# Mutating a minibinder against a Thorarchaeota hydrolase

The target is L-2-amino-thiazoline-4-carboxylic acid hydrolase from Candidatus Thorarchaeota.

Target sequence: MTENQHYPLEEWLESFYQSEKRHLMEKATILYALEKNFGVGVREIVREERAKSVHSQWIAIAKQTAGTSIKDLIETLWAPLQQKGILRYEVIETKEEKTCLKVTSCLFARLAEELNIPSDWGYDLYCSDDEHMVRGFNQRMKFSRSKTLMEGHDCCDHCYHMT

Starting binder sequence: FFFKQLVKIIIRLIKRLVKKLKDDDDDDNRKKAPILKKFLIFIAKNFGPDDDDIDDYEEIIKIIDDIYKRKR

Folding the sequences together gives this model.
Amino acid sequence: MTENQHYPLEEWLESFYQSEKRHLMEKATILYALEKNFGVGVREIVREERAKSVHSQWIAIAKQTAGTSIKDLIETLWAPLQQKGILRYEVIETKEEKTCLKVTSCLFARLAEELNIPSDWGYDLYCSDDEHMVRGFNQRMKFSRSKTLMEGHDCCDHCYHMT
Amino acid sequence: FFFKQLVKIIIRLIKRLVKKLKDDDDDDNRKKAPILKKFLIFIAKNFGPDDDDIDDYEEIIKIIDDIYKRKR
């Protein structure tokens, strides 16, 4: 039995949060300055580059998983984040080829609120990734969402279905 | 997974902005290249390049140098 095995999840989560807070604050400052100097096209470029990067990353992840079902996505992405305390979700619908879940707390939405990040920037830096993760993980899986905590709603309403 | 990519996204953003400045024949846009170099230096000092980023840094610097060497 070692301190590494007993390392509290809350202590790790606090360290993670402070690290992410510092990084987001510094990067947001850079992005705001670039947008001020170069105009509104900066945000479109950010969205495009982020889509490419996340999609490529999740193609690679899919090659390392045993399968790419909706259950596999939840076990690969959502369950570990909840276990770490980064977010909390509830599965609210399970059908043969469709699963919906409801994210009721999210550390990144909390972080953006604490740092006064505008909700549209917070969405583009974090929430926009989700559709590109799904597309990279399985091209037959479709993702839909109409609410996010980042935008001030009471939850994120994620639905996945197979085509 | 996705938390470490934001610095890389900013570097890629700077690269695309520098390429736009290179393609623009406007003298006023040439004055913006030092601004992008300043941001790149700030990123390098505060985040440090990893192996994946070195090629992007080198390409950006080369394009900025080409902008300054361009004849009118």

Every structure here is a prediction, and every verdict on binding is computed from those structures rather than measured.

## Candidate 1

Q: The binder's F39, in helix 2, rests on target A33 and L34, while its I63, in helix 3, has no steady target contact. Do F to Y at position 39 and I to L at position 63 make the starting design a less effective binder?

A: No, it is predicted to be far more effective, and this candidate becomes the parent. Y39 lies against target I30 and A33, and binder I35 gains target N37, although binder F1 and Q5 lose contacts. Tyrosine keeps the aromatic ring and adds a hydroxyl, which may suit a partly exposed patch, but neither mutation is tested alone.

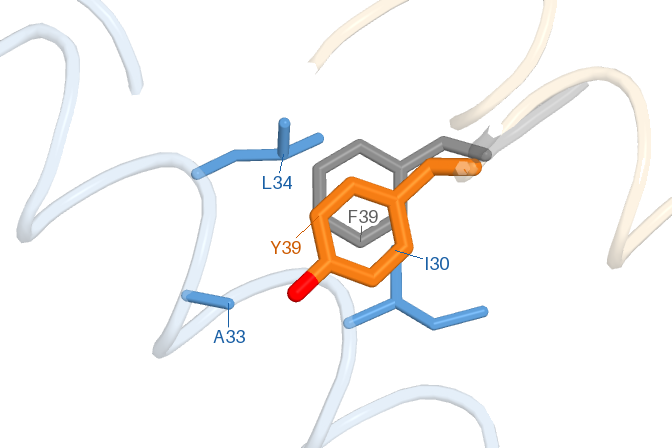
F to Y at position 39, with the old side chain gray, the new one orange, and target I30, A33 and L34 blue. In every panel, a dashed line is a polar contact in that particular model; some don't hold up in repeat predictions, and the text doesn't count them.

## Candidate 2

Q: In helix 1, binder L13 nestles among target L34, V42 and I45. Could you say whether L to I at position 13 favors binding?

A: It is predicted to be unfavorable. I13 touches target I45 and V46 but misses L34 and V42. Isoleucine is just as large but branches nearer the backbone, so shape probably matters here.

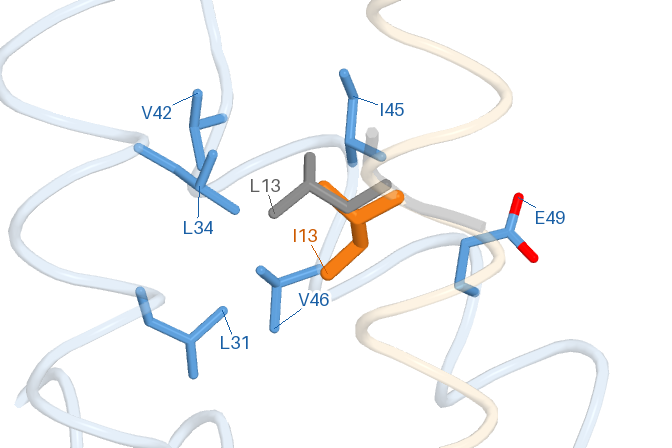
L to I at position 13, beside target L34, V42, I45 and V46.

## Candidate 3

Q: Binder F3, in the opening loop, touches target H23, and binder L36, in helix 2, meets target F38. Would F to Y at position 3 with L to I at position 36 raise or lower binding relative to the parent?

A: Lower it, and by a lot, the prediction says. Both new residues keep the same partners, so the contacts do not explain the drop.

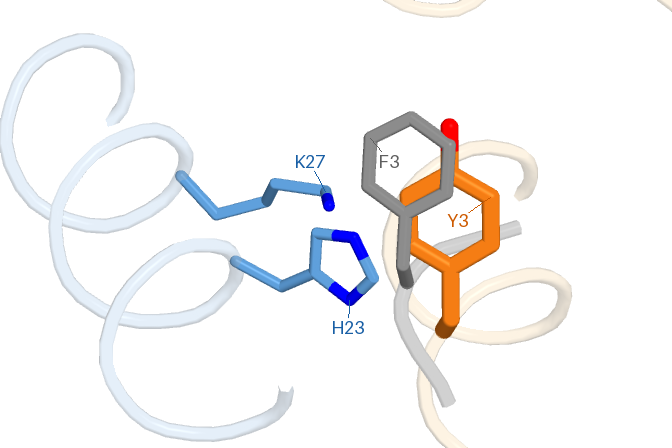
F to Y at position 3, near target H23 and K27.

## Candidate 4

Q: Binder L13 contacts target L34, V42 and I45, and binder I35, in helix 2, contacts target N37. Is a candidate with L to I at position 13 and I to V at position 35 a stronger binder than the parent?

A: No, it is modelled as far weaker. I13 again shifts to target I45 and V46, while V35 keeps N37. The loss exceeds that of candidate 2, suggesting that the smaller valine adds a cost.

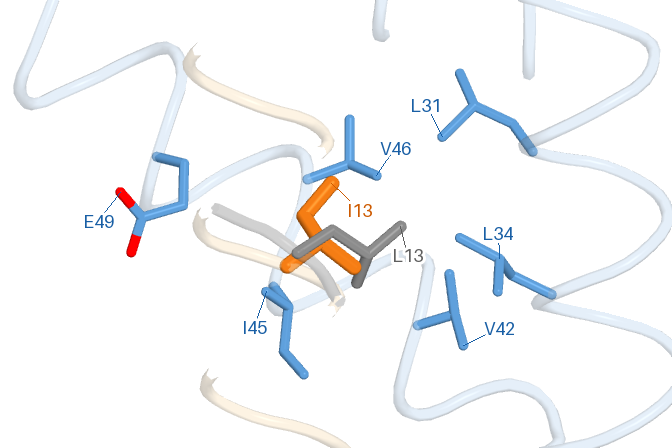
L to I at position 13, among target L34, V42, I45 and V46.

## Candidate 5

Q: The parent's L13 covers target L34, V42 and I45, and its L36 covers target F38. If L to I at position 13 and L to I at position 36 were the only differences, would binding remain the same?

A: No, predicted binding decreases sharply, and the binder cannot be placed reliably. This too fares worse than candidate 2, hinting that position 36 also prefers leucine's shape.

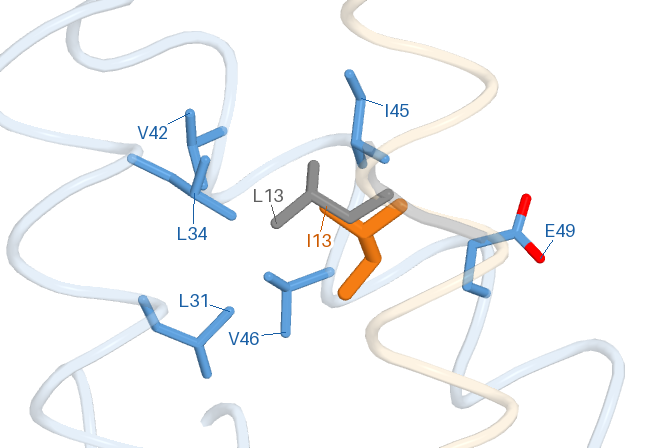
L to I at position 13, with target L31, L34, V42 and I45.

## Candidate 6

Q: Binder F2, in the loop, grazes target E20, while binder L13 sits against target L34, V42 and I45. Do F to A at position 2 and L to A at position 13 render the binder less effective?

A: Yes, it is computed to be less effective. A2 has no steady partner, and A13 only brushes target I45 and V46. A methyl group probably cannot fill leucine's space, though the two effects are not separated.

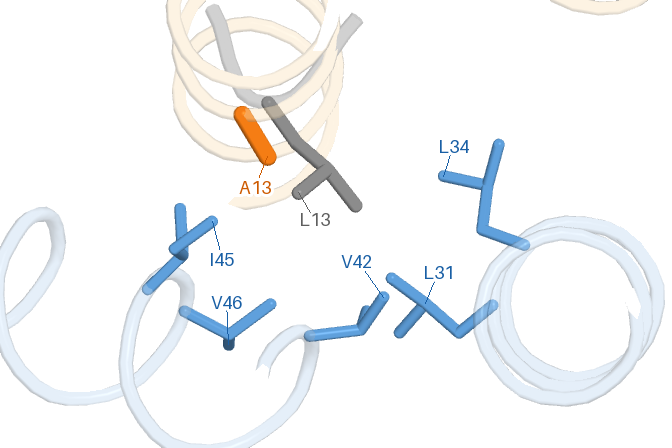
L to A at position 13, facing target L34, V42, I45 and V46.

## Candidate 7

Q: Binder F3 leans on target H23, and binder L36 on target F38. Would you call F to L at position 3 with L to N at position 36 a favorable change?

A: No, the prediction is strongly unfavorable, with no dependable bound arrangement. Polar asparagine is plausibly a poor neighbor for the target's F38 ring, but the loop mutation may contribute.

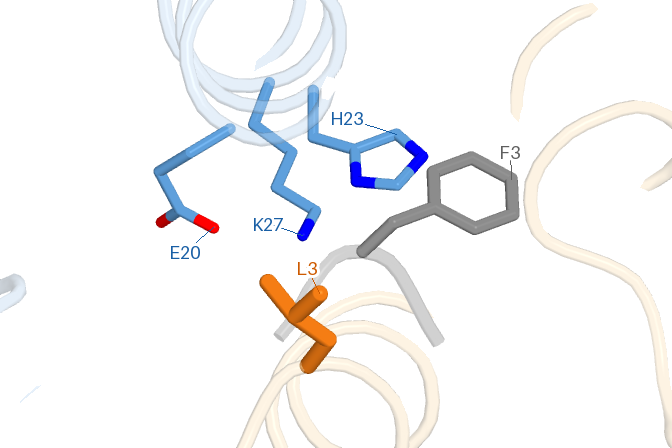
F to L at position 3, near target E20, H23 and K27.

## Candidate 8

Q: Binder F2 skims target E20, and binder Y39 covers target I30 and A33. Should we expect F to H at position 2 and Y to R at position 39 to raise or lower binding?

A: Expect it to fall steeply. The model finds no convincing placement. One possible cause is that arginine brings a charge to nonpolar surface previously covered by a ring.

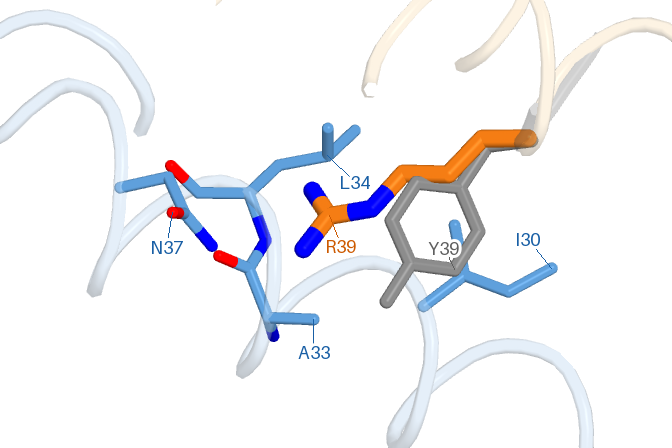
Y to R at position 39, with the candidate laid onto the parent's pose beside target I30, A33, L34 and N37.

## Candidate 9

Q: Binder F2 hardly reaches target E20, whereas binder L13 engages target L34, V42 and I45. Do F to W at position 2 and L to M at position 13 give a stronger binder than the parent?

A: No, a much weaker one is predicted, and its position on the target is uncertain. Flexible methionine may fit less snugly than leucine, or bulky tryptophan may interfere.

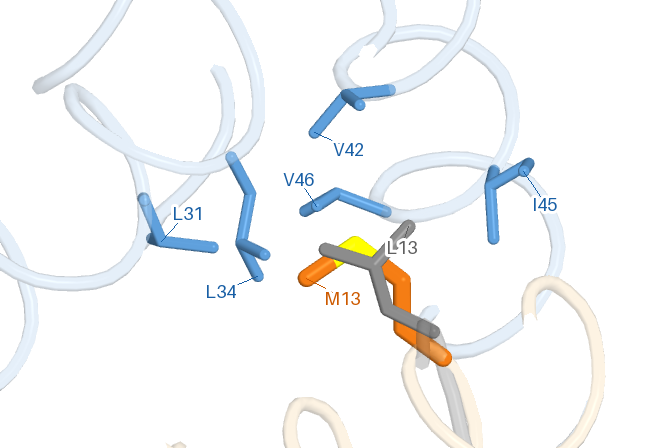
L to M at position 13, beside target L34, V42 and I45.

## Candidate 10

Q: In the binder's loop, F2 lightly touches target E20 and F3 rests on target H23. With only F to K at position 2 and F to N at position 3, would binding stay the same?

A: Yes, it is predicted to stay about the same, and the parent is kept. K2 forms a salt bridge with target D129 and contacts Y126, but approaches the positive R50. N3 keeps target H23 and hydrogen-bonds to K27. Repulsion and the cost of shedding water may cancel these gains.

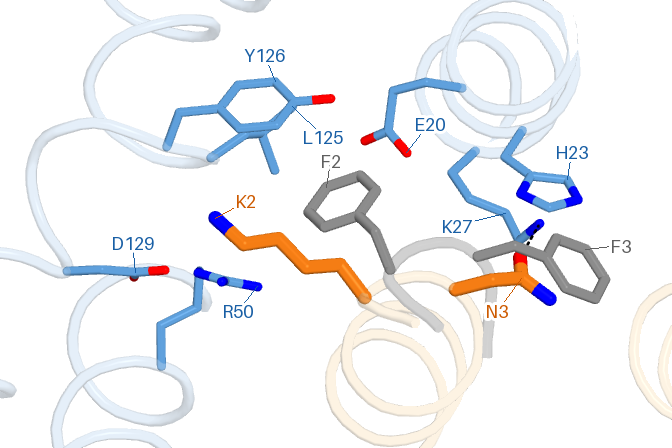
F to K at position 2 and F to N at position 3, with target H23, K27, R50, Y126 and D129.

## Candidate 11

Q: Binder F3 contacts target H23, and binder L6, in helix 1, lies along target K27. Do F to Y at position 3 and L to E at position 6 make binding less effective?

A: No, it is predicted to be more effective, and both mutations pass into the new parent. Y3 keeps target H23, while E6 forms salt bridges with target K27 and R50. Binder Q5 and I9 gain target S53 and binder L17 gains target L34, though binder I10 and F47 lose some contact. Placing an acid between two positive side chains is the likely benefit, but E6 is not tested alone.

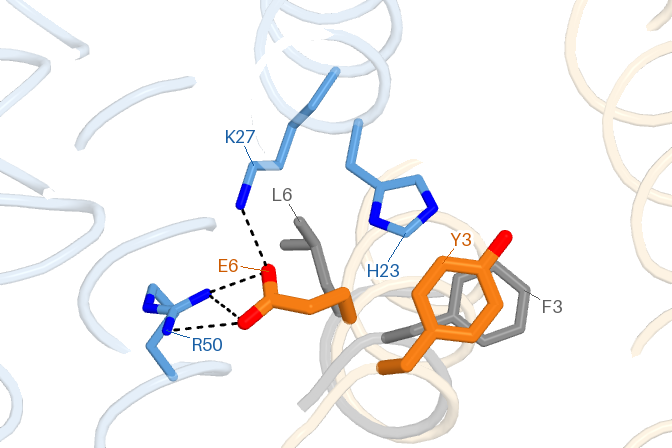
F to Y at position 3 and L to E at position 6, with the old binder laid onto the new pose near target H23, K27 and R50.

## Candidate 12

Q: Binder L13 meets target L34, V42 and I45, and binder Y39 meets target I30 and A33. Is L to A at position 13 with Y to N at position 39 favorable for binding?

A: No, it is computed to be unfavorable. A13 only grazes target I45, V46 and E49, and N39 scarcely reaches target A33 and L34. Both smaller residues probably leave hydrophobic surface poorly covered.

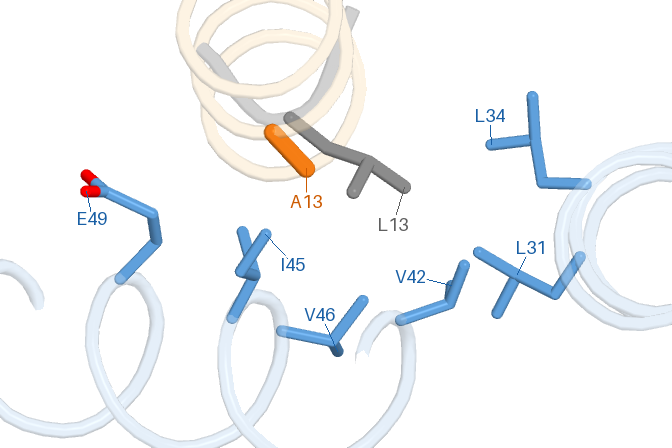
L to A at position 13, with target L34, V42, I45, V46 and E49.

## Candidate 13

Q: In helix 2, binder K32 touches target N37 and F38 and hydrogen-bonds to the N37 backbone, while binder L36 also touches F38. Would K to Q at position 32 and L to F at position 36 raise or lower binding?

A: Lower it, according to the prediction. Q32 still touches target N37 but loses the hydrogen bond and F38. F36 reaches target L34 as well as F38, so either the ring fits awkwardly or its extra reach fails to repay the loss of lysine.

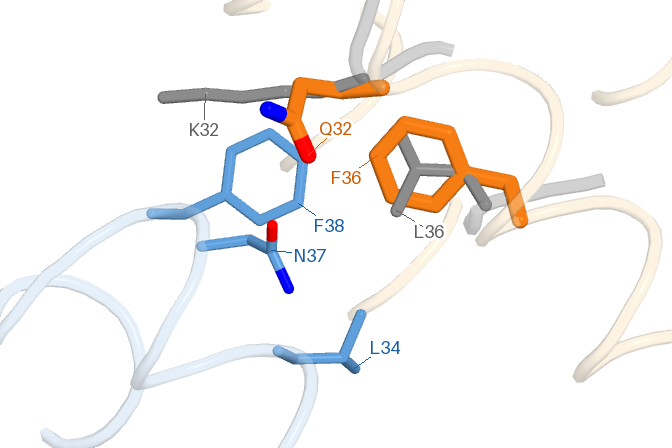
K to Q at position 32 and L to F at position 36, beside target L34, N37 and F38.

## Candidate 14

Q: Binder F2 now has no steady partner, and binder I10, in helix 1, sits on target I30. Does a candidate with F to S at position 2 and I to V at position 10 bind more strongly than the parent?

A: No, it is modelled as roughly equivalent, and the parent stays. S2 remains unengaged, and V10 just brushes target I30. Binder F1 picks up target R50, S53 and V54, which may offset the thinner packing.

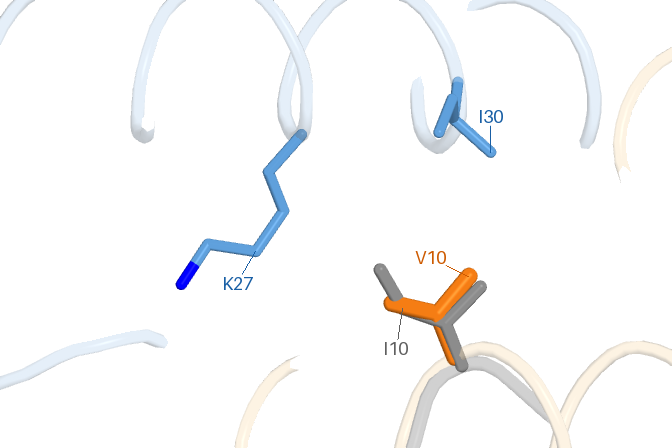
I to V at position 10, near target K27 and I30.

## Candidate 15

Q: Binder I35 rests against target N37. If I to Y at position 35 were the only difference from the parent, would binding be unchanged?

A: No, it is predicted to decrease. Y35 makes no lasting contact, although binder L13 gains target V46 and binder Y39 gains target L34. Together with candidate 4, this suggests that isoleucine is about the size this spot accepts.

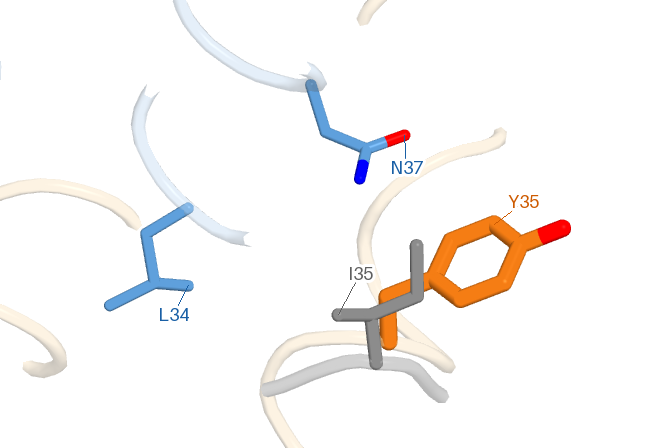
I to Y at position 35, near target L34 and N37.

## Candidate 16

Q: Binder L17, in helix 1, contacts target L34, F38 and V42, and binder F42, in helix 2, contacts target I30. Do L to H at position 17 and F to M at position 42 leave the binder less effective?

A: Yes, far less effective in the prediction, with no trustworthy placement. Polar histidine probably suits that hydrophobic cluster badly, and losing the ring at position 42 may add to the damage.

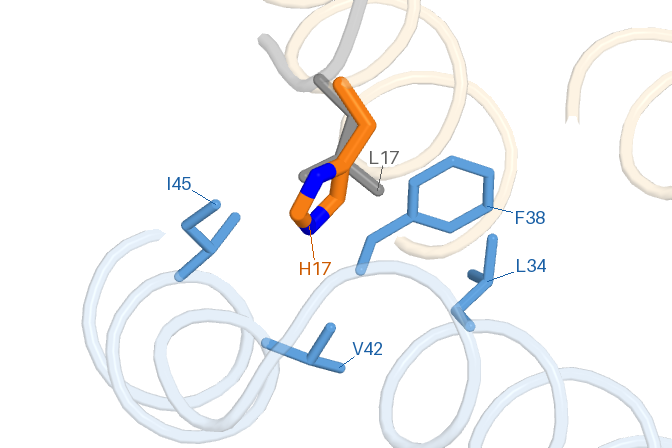
L to H at position 17, with target L34, F38, V42 and I45.

## Candidate 17

Q: Binder F2 lacks a steady contact, and binder F47, in helix 2, only skims target E26. Could you say whether F to A at position 2 with F to L at position 47 helps binding?

A: It is predicted to be about neutral, so neither mutation is kept. Neither new residue holds on to the target, while binder E6 adds packing against target K27. Both rings appear dispensable.

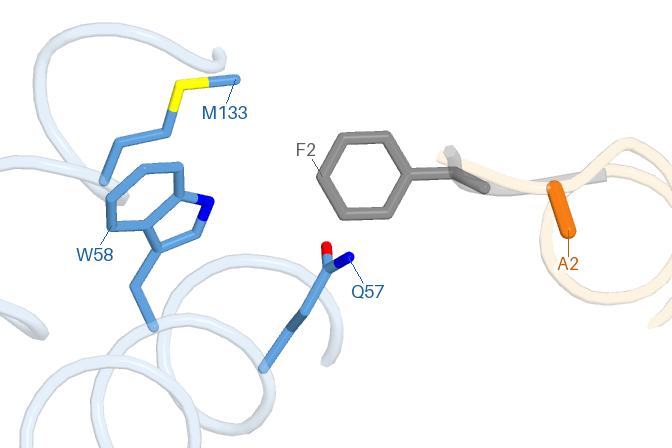
F to A at position 2, with target Q57, W58 and M133.

## Candidate 18

Q: Binder L36 presses on target F38, while binder F47 grazes target E26. Relative to the parent, would L to S at position 36 and F to I at position 47 raise or lower binding?

A: A large drop is expected. Neither new residue keeps a steady contact, the binder shifts, and its K32 lets go of target N37. Since position 47 tolerates leucine, the small, polar serine at position 36 is the likelier cause.

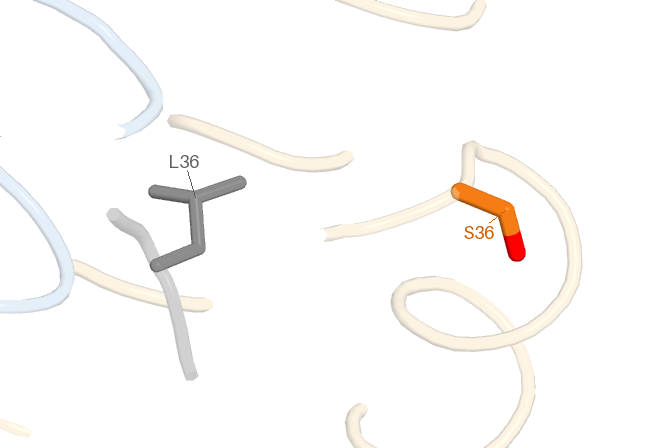
L to S at position 36, with the old binder laid onto the new pose and no target residue close enough to draw.

## Candidate 19

Q: Binder P34, in helix 2, has no steady contact with the target. Does P to D at position 34 give a stronger binder than the parent?

A: Yes, it is predicted to be stronger, and the mutation is kept. D34 has no steady partner either, and binder K32 loses its hold on target N37, so the contacts do not explain the gain. Replacing proline may steady the helix by restoring a backbone hydrogen-bond donor.

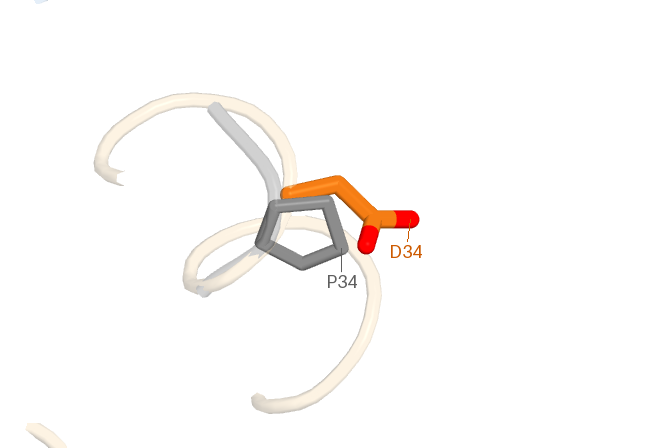
P to D at position 34, with no target residue close enough to draw.

## What this target wants

Candidate 19 is the best design overall, with far better predicted binding than the start. It carries F to Y at position 3, L to E at position 6, P to D at position 34, F to Y at position 39 and I to L at position 63.

Final binder sequence: FFYKQEVKIIIRLIKRLVKKLKDDDDDDNRKKADILKKYLIFIAKNFGPDDDDIDDYEEIIKLIDDIYKRKR

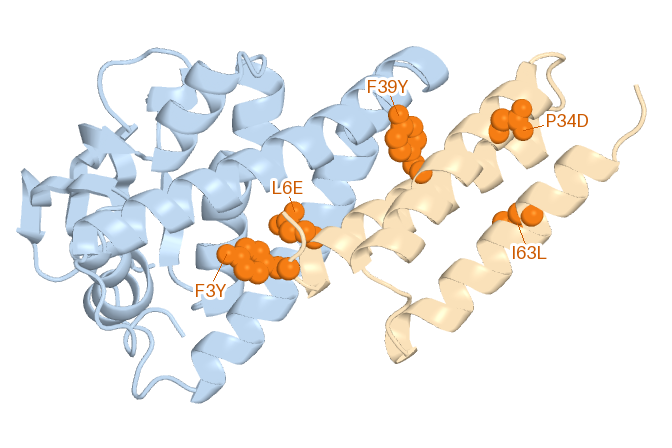
The final complex, with the target pale blue, the binder pale orange, and side chains that differ from the start as orange spheres.

The predictions favor two binder helices covering the hydrophobic surface formed by target I30, A33, L34, F38, V42 and I45. Leucines at binder positions 13, 17 and 36 carry its center, supported by L21 and K32 on target F38 and I35 on target N37. The binder's aromatic Y39 and F42 cover target I30.

Around that core, the predictions favor complementary polar groups. Binder E6 pairs with target K27 and R50, and binder R16 with target E48 and E49, while binder Y3 and Q5 hydrogen-bond to target E20 and S53, respectively. Aspartate is preferred to proline at binder position 34, and positions 2 and 47 accept some smaller residues.

The changes to avoid are those that shrink, reshape or add polarity to the central leucines, resize binder I35, or remove the ring at position 39. Every such candidate has weaker predicted binding than its parent, though most carry a second mutation that may share the blame.